Mutating a nanobody against a bacterial HEAT repeat protein

The nanobody covered a helical face of its target, a bacterial HEAT repeat domain-containing protein, where alanines, valines, isoleucines and a tyrosine lay among charged and mostly acidic side chains. All structures and binding outcomes here were computational predictions, and none was measured.

Target sequence: MQGELKEMIADFMQKGFLENMIDMFKHDTSLYSITGDLLRDERVRVRIGVAALLEELQKERPLEARLALTSLLPLLRDNNPAVRGDAAYLIATVGGREGLESLKPLLNDPEPQVAEIVRDILDEE

Starting nanobody: QLQLVESGGGLVQAGGSMRLSCAASRNINNMQMGWHRQAPGKQRELVAKIYYDVTEYADSVKGRFTISRDNTKNTVYLQMNSLKVEDTAVYYCAAGPGIGEPRYWGQGTQVTVSS

Computed backbone of the complex, before any changes:
């Protein structure tokens, strides 16, 4: 059941059905728990969709969007620097002060691009 | 403090072609890169963007413009074909972290299409 729902949401993101996904997350906040898995999807359009979704939900429902934080935090230790950089951006977007504090270790990330993204984020906050 | 420097702009006749380049001061492998333009008296608008192998184009340039990147040279390109007078604008290279909105901008290069 949850695996089927996750795959359906990934398919919607690949197809660009952003408004449908926004409506789904507004009506079922348990869906925030899958956002970390979606950010690891091998399909770049799915990862782009997750970002667009969370950016919009942060604008409309910031307290609920914070629920994504738990799902995103483990990605800061992913082996793939692209995943770490994307996660850092989204954690900064939805995670509030707790999210920003969690990014500080990545100032020393072995991938220079990740470390610089995190520095730019933290310097703005 | 990523720095972006555009080049390749200039004067071209309608129907012609031009290629813009954007050199980045460091690695852009995980960045979303793009081109925006601003015509006189108008707001800046997205022209094209690229993240990995995924591209997106404004409707007004689809089929005529192609964005590409060479990560080994930290460079993004915009190939502009079948140019129209309405393509006249200052073209800006833009970059953002991963899947985010642009945070870094070049200073722009002028493209002028004459009839």
């Amino acid at each position: 059941m949850q695996g089927e729902l996750k795959e359906m949401i990934a398919d919607f993101m690949q197809k660009g059905f952003l408004e449908n996904m926004i409506d789904m997350f507004k009506h079922d906040t348990s869906l925030y728990s899958i956002t970390g898995d979606l950010l690891r999807d091998e399909r770049v359009r799915v990862r782009i969709g997750v970002a667009a979704l969370l950016e919009e939900l942060q604008k409309e429902r910031p307290l609920e969007a914070r629920l994504a934080l738990t799902s995103l935090l483990p990605l800061l230790r992913d082996n793939n620097p692209a995943v770490r950089g994307d996660a850092a951006y989204l954690i900064a977007t939805v995670g509030g002060r707790e999210g920003l504090e969690s990014l500080k270790p990545l100032l020393n990330d072995p991938e220079p691009q990740v470390a610089e993204i995190v520095r730019d984020i933290l310097d703005e906050e | 403090q990523l720095q972006l420097v555009e080049s390749g702009g200039g004067l071209v006749q309608a129907g012609g072609s031009m290629r813009l380049s954007c050199a980045a001061s460091r690695n852009i492998n995980n960045m979303q890169m793009g081109w925006h333009r601003q015509a006189p008296g108008k707001q800046r608008e997205l022209v094209a963007k690229i993240y990995y192998d995924v591209t997106e184009y404004a409707d007004s340039v689809k089929g005529r413009f192609t964005i590409s990147r060479d990560n080994t040279k930290n460079t993004v390109y915009l190939q502009m074909n079948s140019l129209k007078v309405e393509d006249t604008a200052v073209y800006y290279c833009a970059a953002g972290p991963g899947i985010g909105e642009p945070r870094y901008w070049g200073q722009g290069t002028q493209v002028t299409v004459s009839s």

Numbering ran sequentially along each chain, without an antibody scheme. Each variant was compared with the template, the best design so far. Mutated residues always belonged to the binder, and the residues they contacted to the target.

The first variant put isoleucine in place of Gly98, a CDR3 residue that only grazed the target's Asp86. It scored above the starting design and became the template. Ile98 lay against Arg47, Ile48 and Ala51, while the binder's Ile99 traded Asp86 and Leu90 for Ala52. The new side chain probably buried nonpolar surface that glycine had left uncovered.

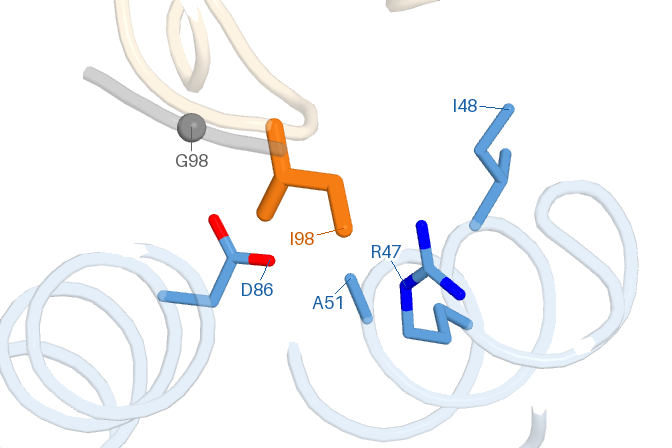
Isoleucine (orange) in place of Gly98 (gray), with target Arg47, Ile48, Ala51 and Asp86 (blue). The close-ups each come from a single predicted structure, whose polar contacts are dashed; the text counts only contacts that most of the models share.

In CDR2, phenylalanine went in place of Asp53, which had made marginal contact with the target's Val44. This variant scored far below the template and was dropped. It could not be placed reliably on the target, so no contacts could explain the result.

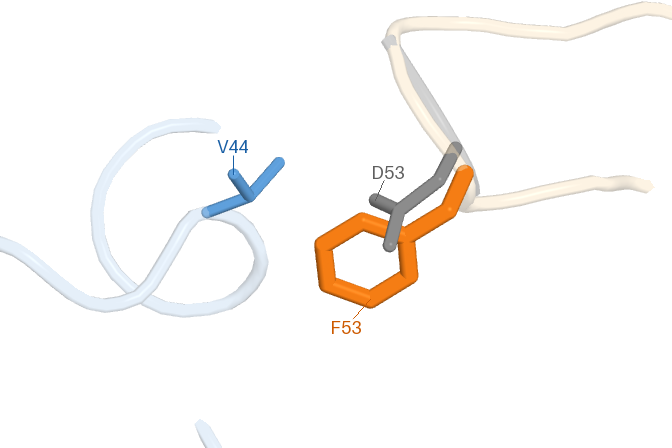
Phenylalanine in place of Asp53, with target Val44.

Next came valine in place of Ile98, which had rested on the target's Arg47, Ile48 and Ala51. The mutation was predicted to impair binding, and isoleucine stayed. Valine kept Ile48 and Ala51 but lost Arg47, suggesting that isoleucine's extra carbon supplied useful reach.

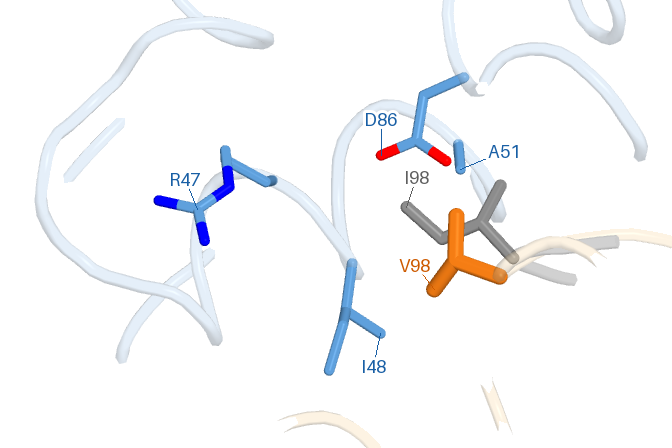
Valine in place of Ile98, with target Arg47, Ile48, Ala51 and Asp86.

In the template's CDR1, Arg26 lay against the target's Glu116 and formed a salt bridge with Asp120. Glutamine in its place scored about level and was not adopted. Gln26 only brushed Gln113 and Glu116, but the binder's Asn27 gained a backbone hydrogen bond to Gln113, which may have offset the lost charge pair.

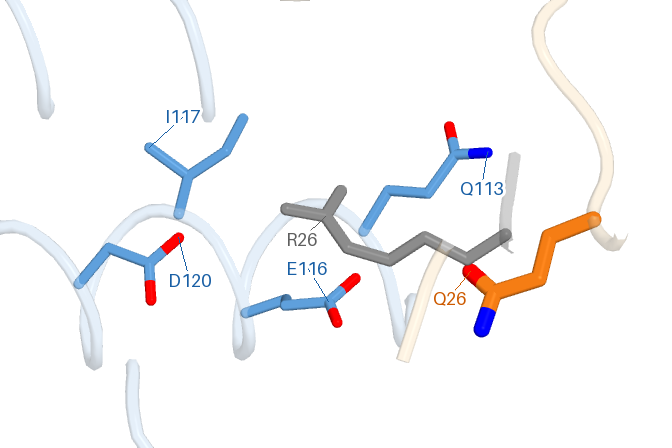
Glutamine in place of Arg26, with target Gln113, Glu116, Ile117 and Asp120.

Alanine was then put in place of Gly100, a CDR3 residue that scarcely reached the target's Glu55. The variant scored below the template and was set aside. Alanine added no real contact, and the binder's Ile98 lost its packing against Ile48. Glycine permits backbone angles that other residues disfavor, so even a methyl group may have disturbed the loop.

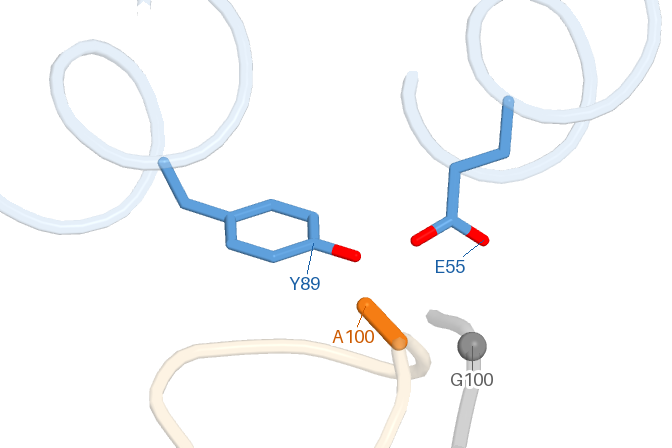
Alanine in place of Gly100, with target Glu55 and Tyr89.

Glutamine in place of Gly100 brought a longer, polar side chain to the same spot near Glu55. It too was predicted to impair binding. Although Gln100 packed against the target's Tyr89, that contact apparently did not repay the loss of glycine.

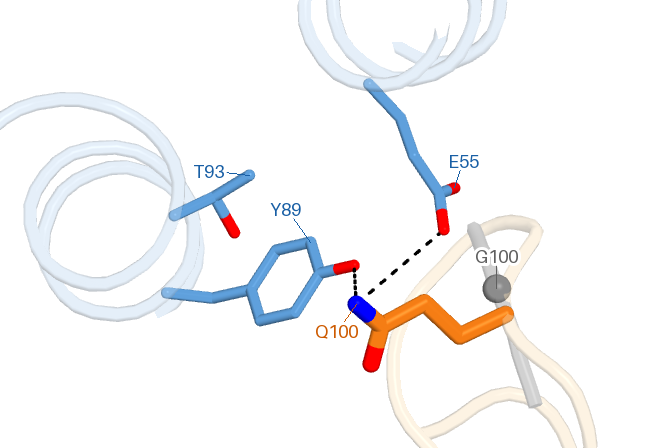
Glutamine in place of Gly100, with target Glu55, Tyr89 and Thr93.

Glutamate in place of Gly100 introduced a negative charge there. This variant scored below the template, which kept its glycine. Glu100 only skimmed the target's Glu55, and the binder's Ile99 moved from Ala51 and Ala52 to Tyr89 and Leu90. Repulsion may have contributed, but an altered loop shape would better account for all three replacements.

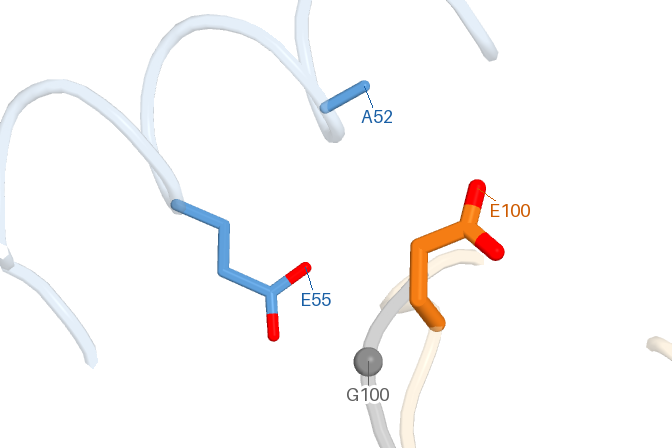
Glutamate in place of Gly100, with target Ala52 and Glu55.

Another variant had leucine in place of Ile99, which had sat on the target's Ala51, Ala52 and Glu55. Predicted binding was essentially unchanged, and isoleucine remained. Leucine kept both alanines, gave up Glu55 and made a backbone hydrogen bond to Tyr89, so either hydrophobic shape seemed to fit.

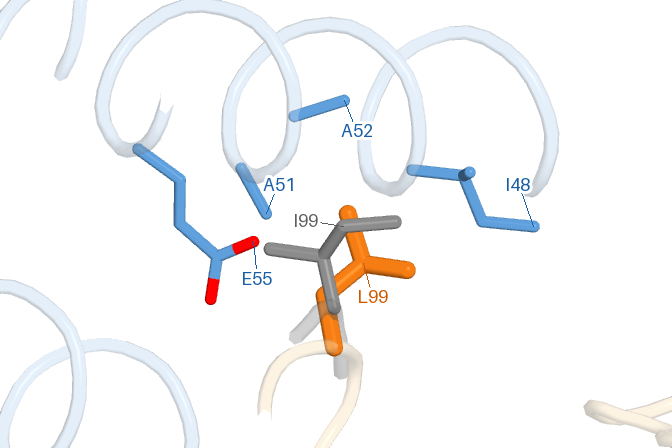
Leucine in place of Ile99, with target Ile48, Ala51, Ala52 and Glu55.

Back in CDR1, leucine went in place of Asn30, which had packed against the target's Ala82 and hydrogen-bonded to Gln113. This mutation was predicted to improve binding and joined Ile98 in the template. Leu30 contacted Pro81, Ala82, Glu111 and Gln113, with a backbone hydrogen bond to Gln113. It probably covered the nonpolar proline and alanine better while preserving a polar link.

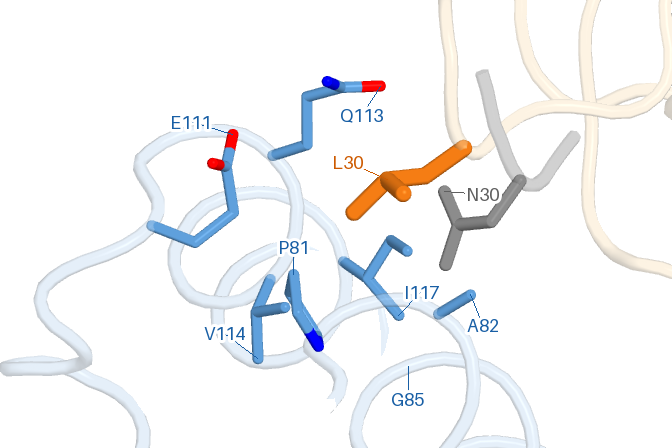
Leucine in place of Asn30, with target Pro81, Ala82, Glu111 and Gln113 among its neighbors.

Arg103 in CDR3 formed a salt bridge with the target's Glu124. With lysine in its place, the variant scored about the same as the template, so arginine was retained. Lysine made the same bridge, suggesting that either positive side chain could serve.

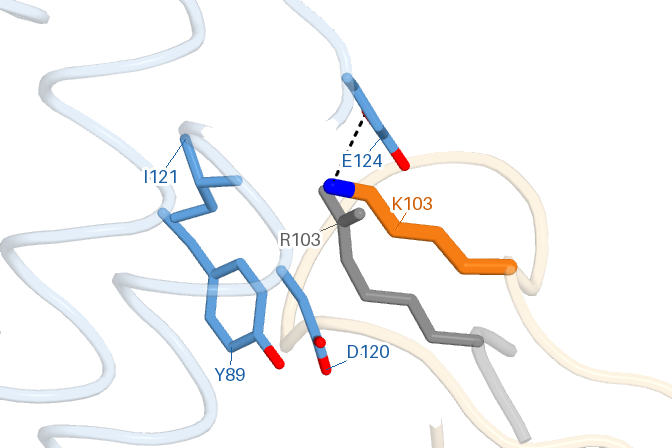
Lysine in place of Arg103, with target Tyr89, Asp120, Ile121 and Glu124.

Phenylalanine was next put in place of Pro97, a CDR3 residue that had leaned on the target's Tyr89. The variant scored above the template and replaced it. Phe97 kept Tyr89 and also reached Ile117 and Ile121, a hydrophobic cluster that likely suited its broad ring. Elsewhere in the binder, Leu30 gained contact with Ile117, Ile99 made a backbone hydrogen bond to Tyr89, and Arg103 hydrogen-bonded to the backbone of Asp120.

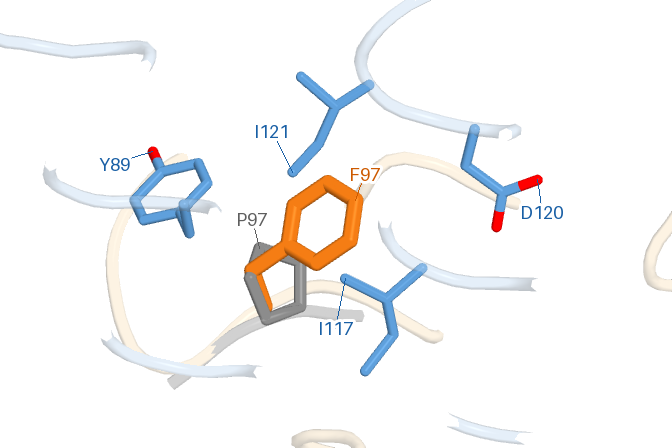
Phenylalanine in place of Pro97, with target Tyr89, Ile117, Asp120 and Ile121.

Asparagine then went in place of Ile99, which by now touched the target's Ala51, Ala52, Glu55 and Tyr89. It was predicted to impair binding severely and was discarded. Asn99 made only glancing contact with Glu55, Lys59 and Thr93. The binder's Leu30, Tyr51 and Phe97 lost Ile117, Val44 and Tyr89 respectively, although Tyr51 gained packing against Asp86 and Ile98 against Tyr89. A small polar amide probably suited the alanine patch poorly, letting the wider interface shift.

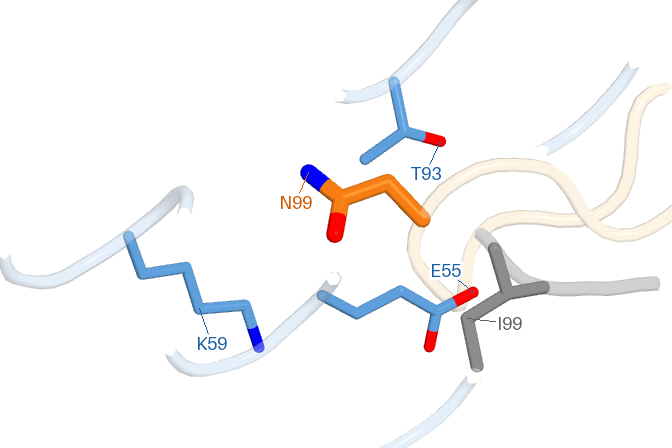
Asparagine in place of Ile99, with the earlier binder laid onto the new pose beside target Glu55, Lys59 and Thr93.

In CDR2, leucine was put in place of Tyr52, which had rested against the target's Val44. This variant scored above the template, and the mutation was carried forward. Leu52 still touched Val44, while the binder's Tyr51 gained packing against Asp86 and its Leu30 lost Ile117. The smaller side chain may have let Tyr51 settle, though the contacts gave no clear explanation.

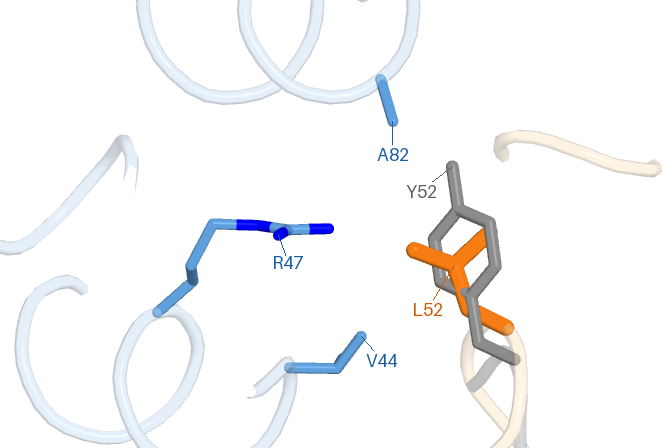
Leucine in place of Tyr52, with target Val44, Arg47 and Ala82.

The binder's Tyr51 lay against the target's Val44, Ile48 and Asp86, and hydrogen-bonded to that aspartate. Arginine in its place scored far below the template, so tyrosine stayed. Arg51 kept Ile48 and formed a salt bridge with Asp86, but no longer packed against Val44 or Asp86. A charge pair apparently could not replace a ring that both covered nonpolar surface and positioned a hydroxyl.

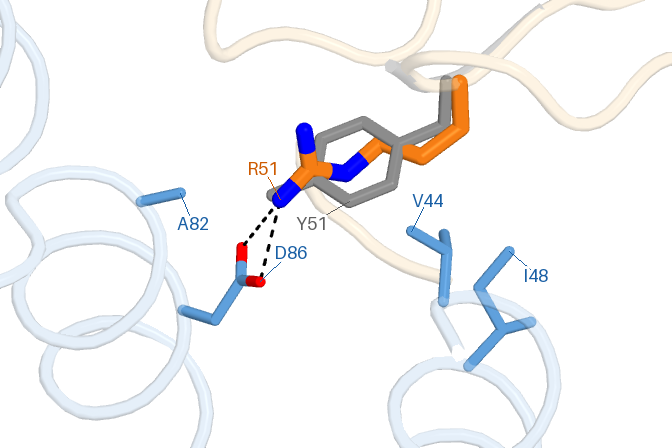
Arginine in place of Tyr51, with target Val44, Ile48, Ala82 and Asp86.

Alanine in place of Gly100 came up again on the newer template, where glycine lightly brushed the target's Glu55 and Tyr89. Once more it was predicted to impair binding and was not kept. Ala100 and the binder's Ile98 gained Tyr89, but Ile99 lost it, and the binder's Phe97 and Tyr104 stopped packing against Asp120. This again suggested that the loop's fit depended on glycine.

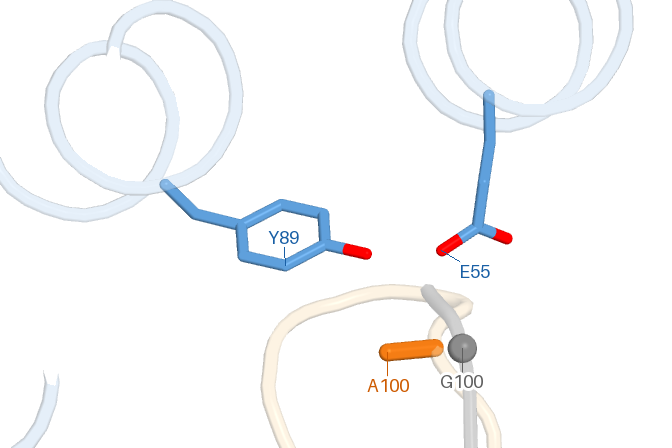
Alanine in place of Gly100, beside target Glu55 and Tyr89.

Tyrosine went in place of Ile99, which still covered the target's Ala51, Ala52, Glu55 and Tyr89. The variant scored roughly on a par with the template, which was left alone. Tyr99 kept the first three contacts and made a backbone hydrogen bond to Tyr89, against which the binder's Ile98 now packed. Like leucine and unlike asparagine, it presumably offered enough nonpolar bulk.

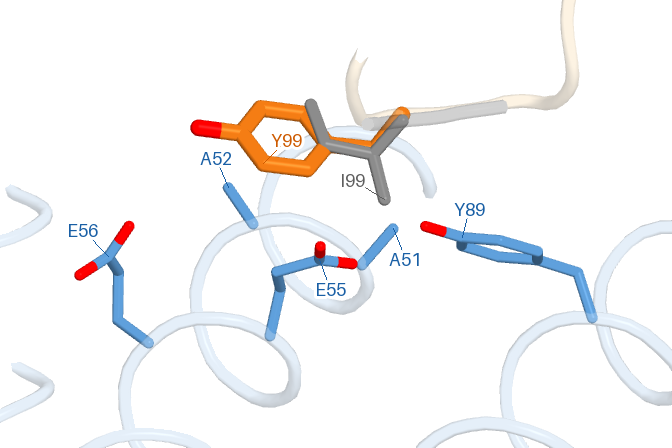
Tyrosine in place of Ile99, with target Ala51, Ala52, Glu55, Glu56 and Tyr89.

Tyrosine was also put in place of Arg26, which touched the target's Glu116 and paired with Asp120. This variant scored below the template, and arginine remained. Tyr26 kept Glu116 but lost the salt bridge. Unlike glutamine, it brought no new hydrogen bond nearby, which may explain the difference.

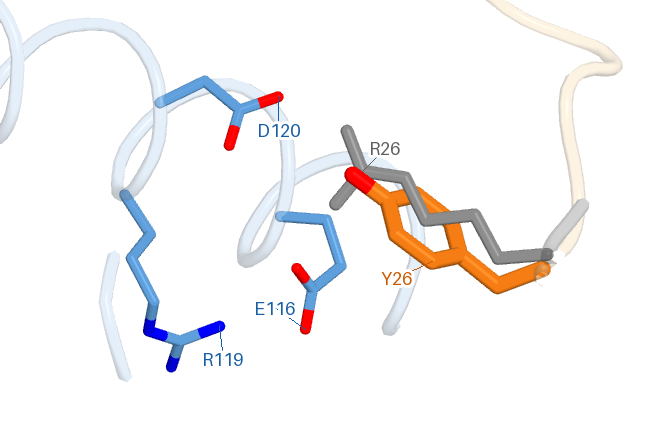
Tyrosine in place of Arg26, with target Glu116, Arg119 and Asp120.

The best design overall carried leucine in place of both Asn30 and Tyr52, phenylalanine in place of Pro97, and isoleucine in place of Gly98. It scored far above the starting nanobody, and its interface was predicted with confidence.

Final sequence: QLQLVESGGGLVQAGGSMRLSCAASRNINLMQMGWHRQAPGKQRELVAKIYLDVTEYADSVKGRFTISRDNTKNTVYLQMNSLKVEDTAVYYCAAGFIIGEPRYWGQGTQVTVSS

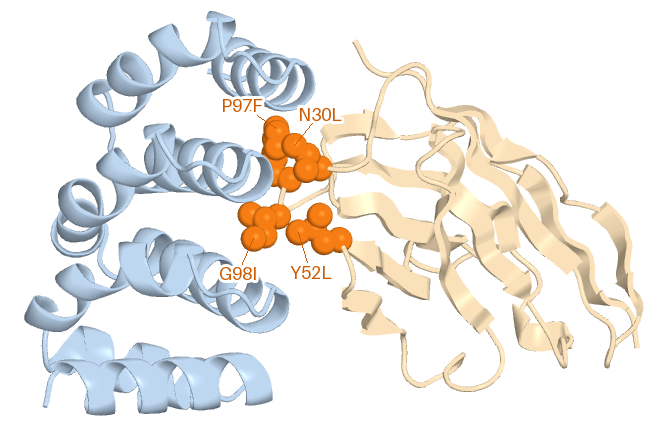
The whole final complex, with the target pale blue, the binder pale orange and the side chains that differ from the start as orange spheres.

Against this target, the predictions favored hydrophobic side chains fitted to the nonpolar patches of the helices. In the binder's CDR3, that meant phenylalanine at 97 against Tyr89, Ile117 and Ile121, isoleucine at 98 over Ile48 and Ala51, and a bulky, largely nonpolar residue at 99 over Ala51 and Ala52, followed by glycine at 100. In the other loops, they favored leucine at 30 on Pro81 and Ala82, leucine at 52 on Val44, and tyrosine at 51 spanning Val44, Ile48 and Asp86.

Along the target's acidic edge, the predictions accepted arginine or glutamine at binder position 26 and arginine or lysine at 103. The binder's Val54 and Tyr104 also made contacts but were never varied. The predictions disfavored tyrosine at 26, valine at 98 and every side chain tried at 100, and weighed most heavily against arginine at 51, phenylalanine at 53 and asparagine at 99.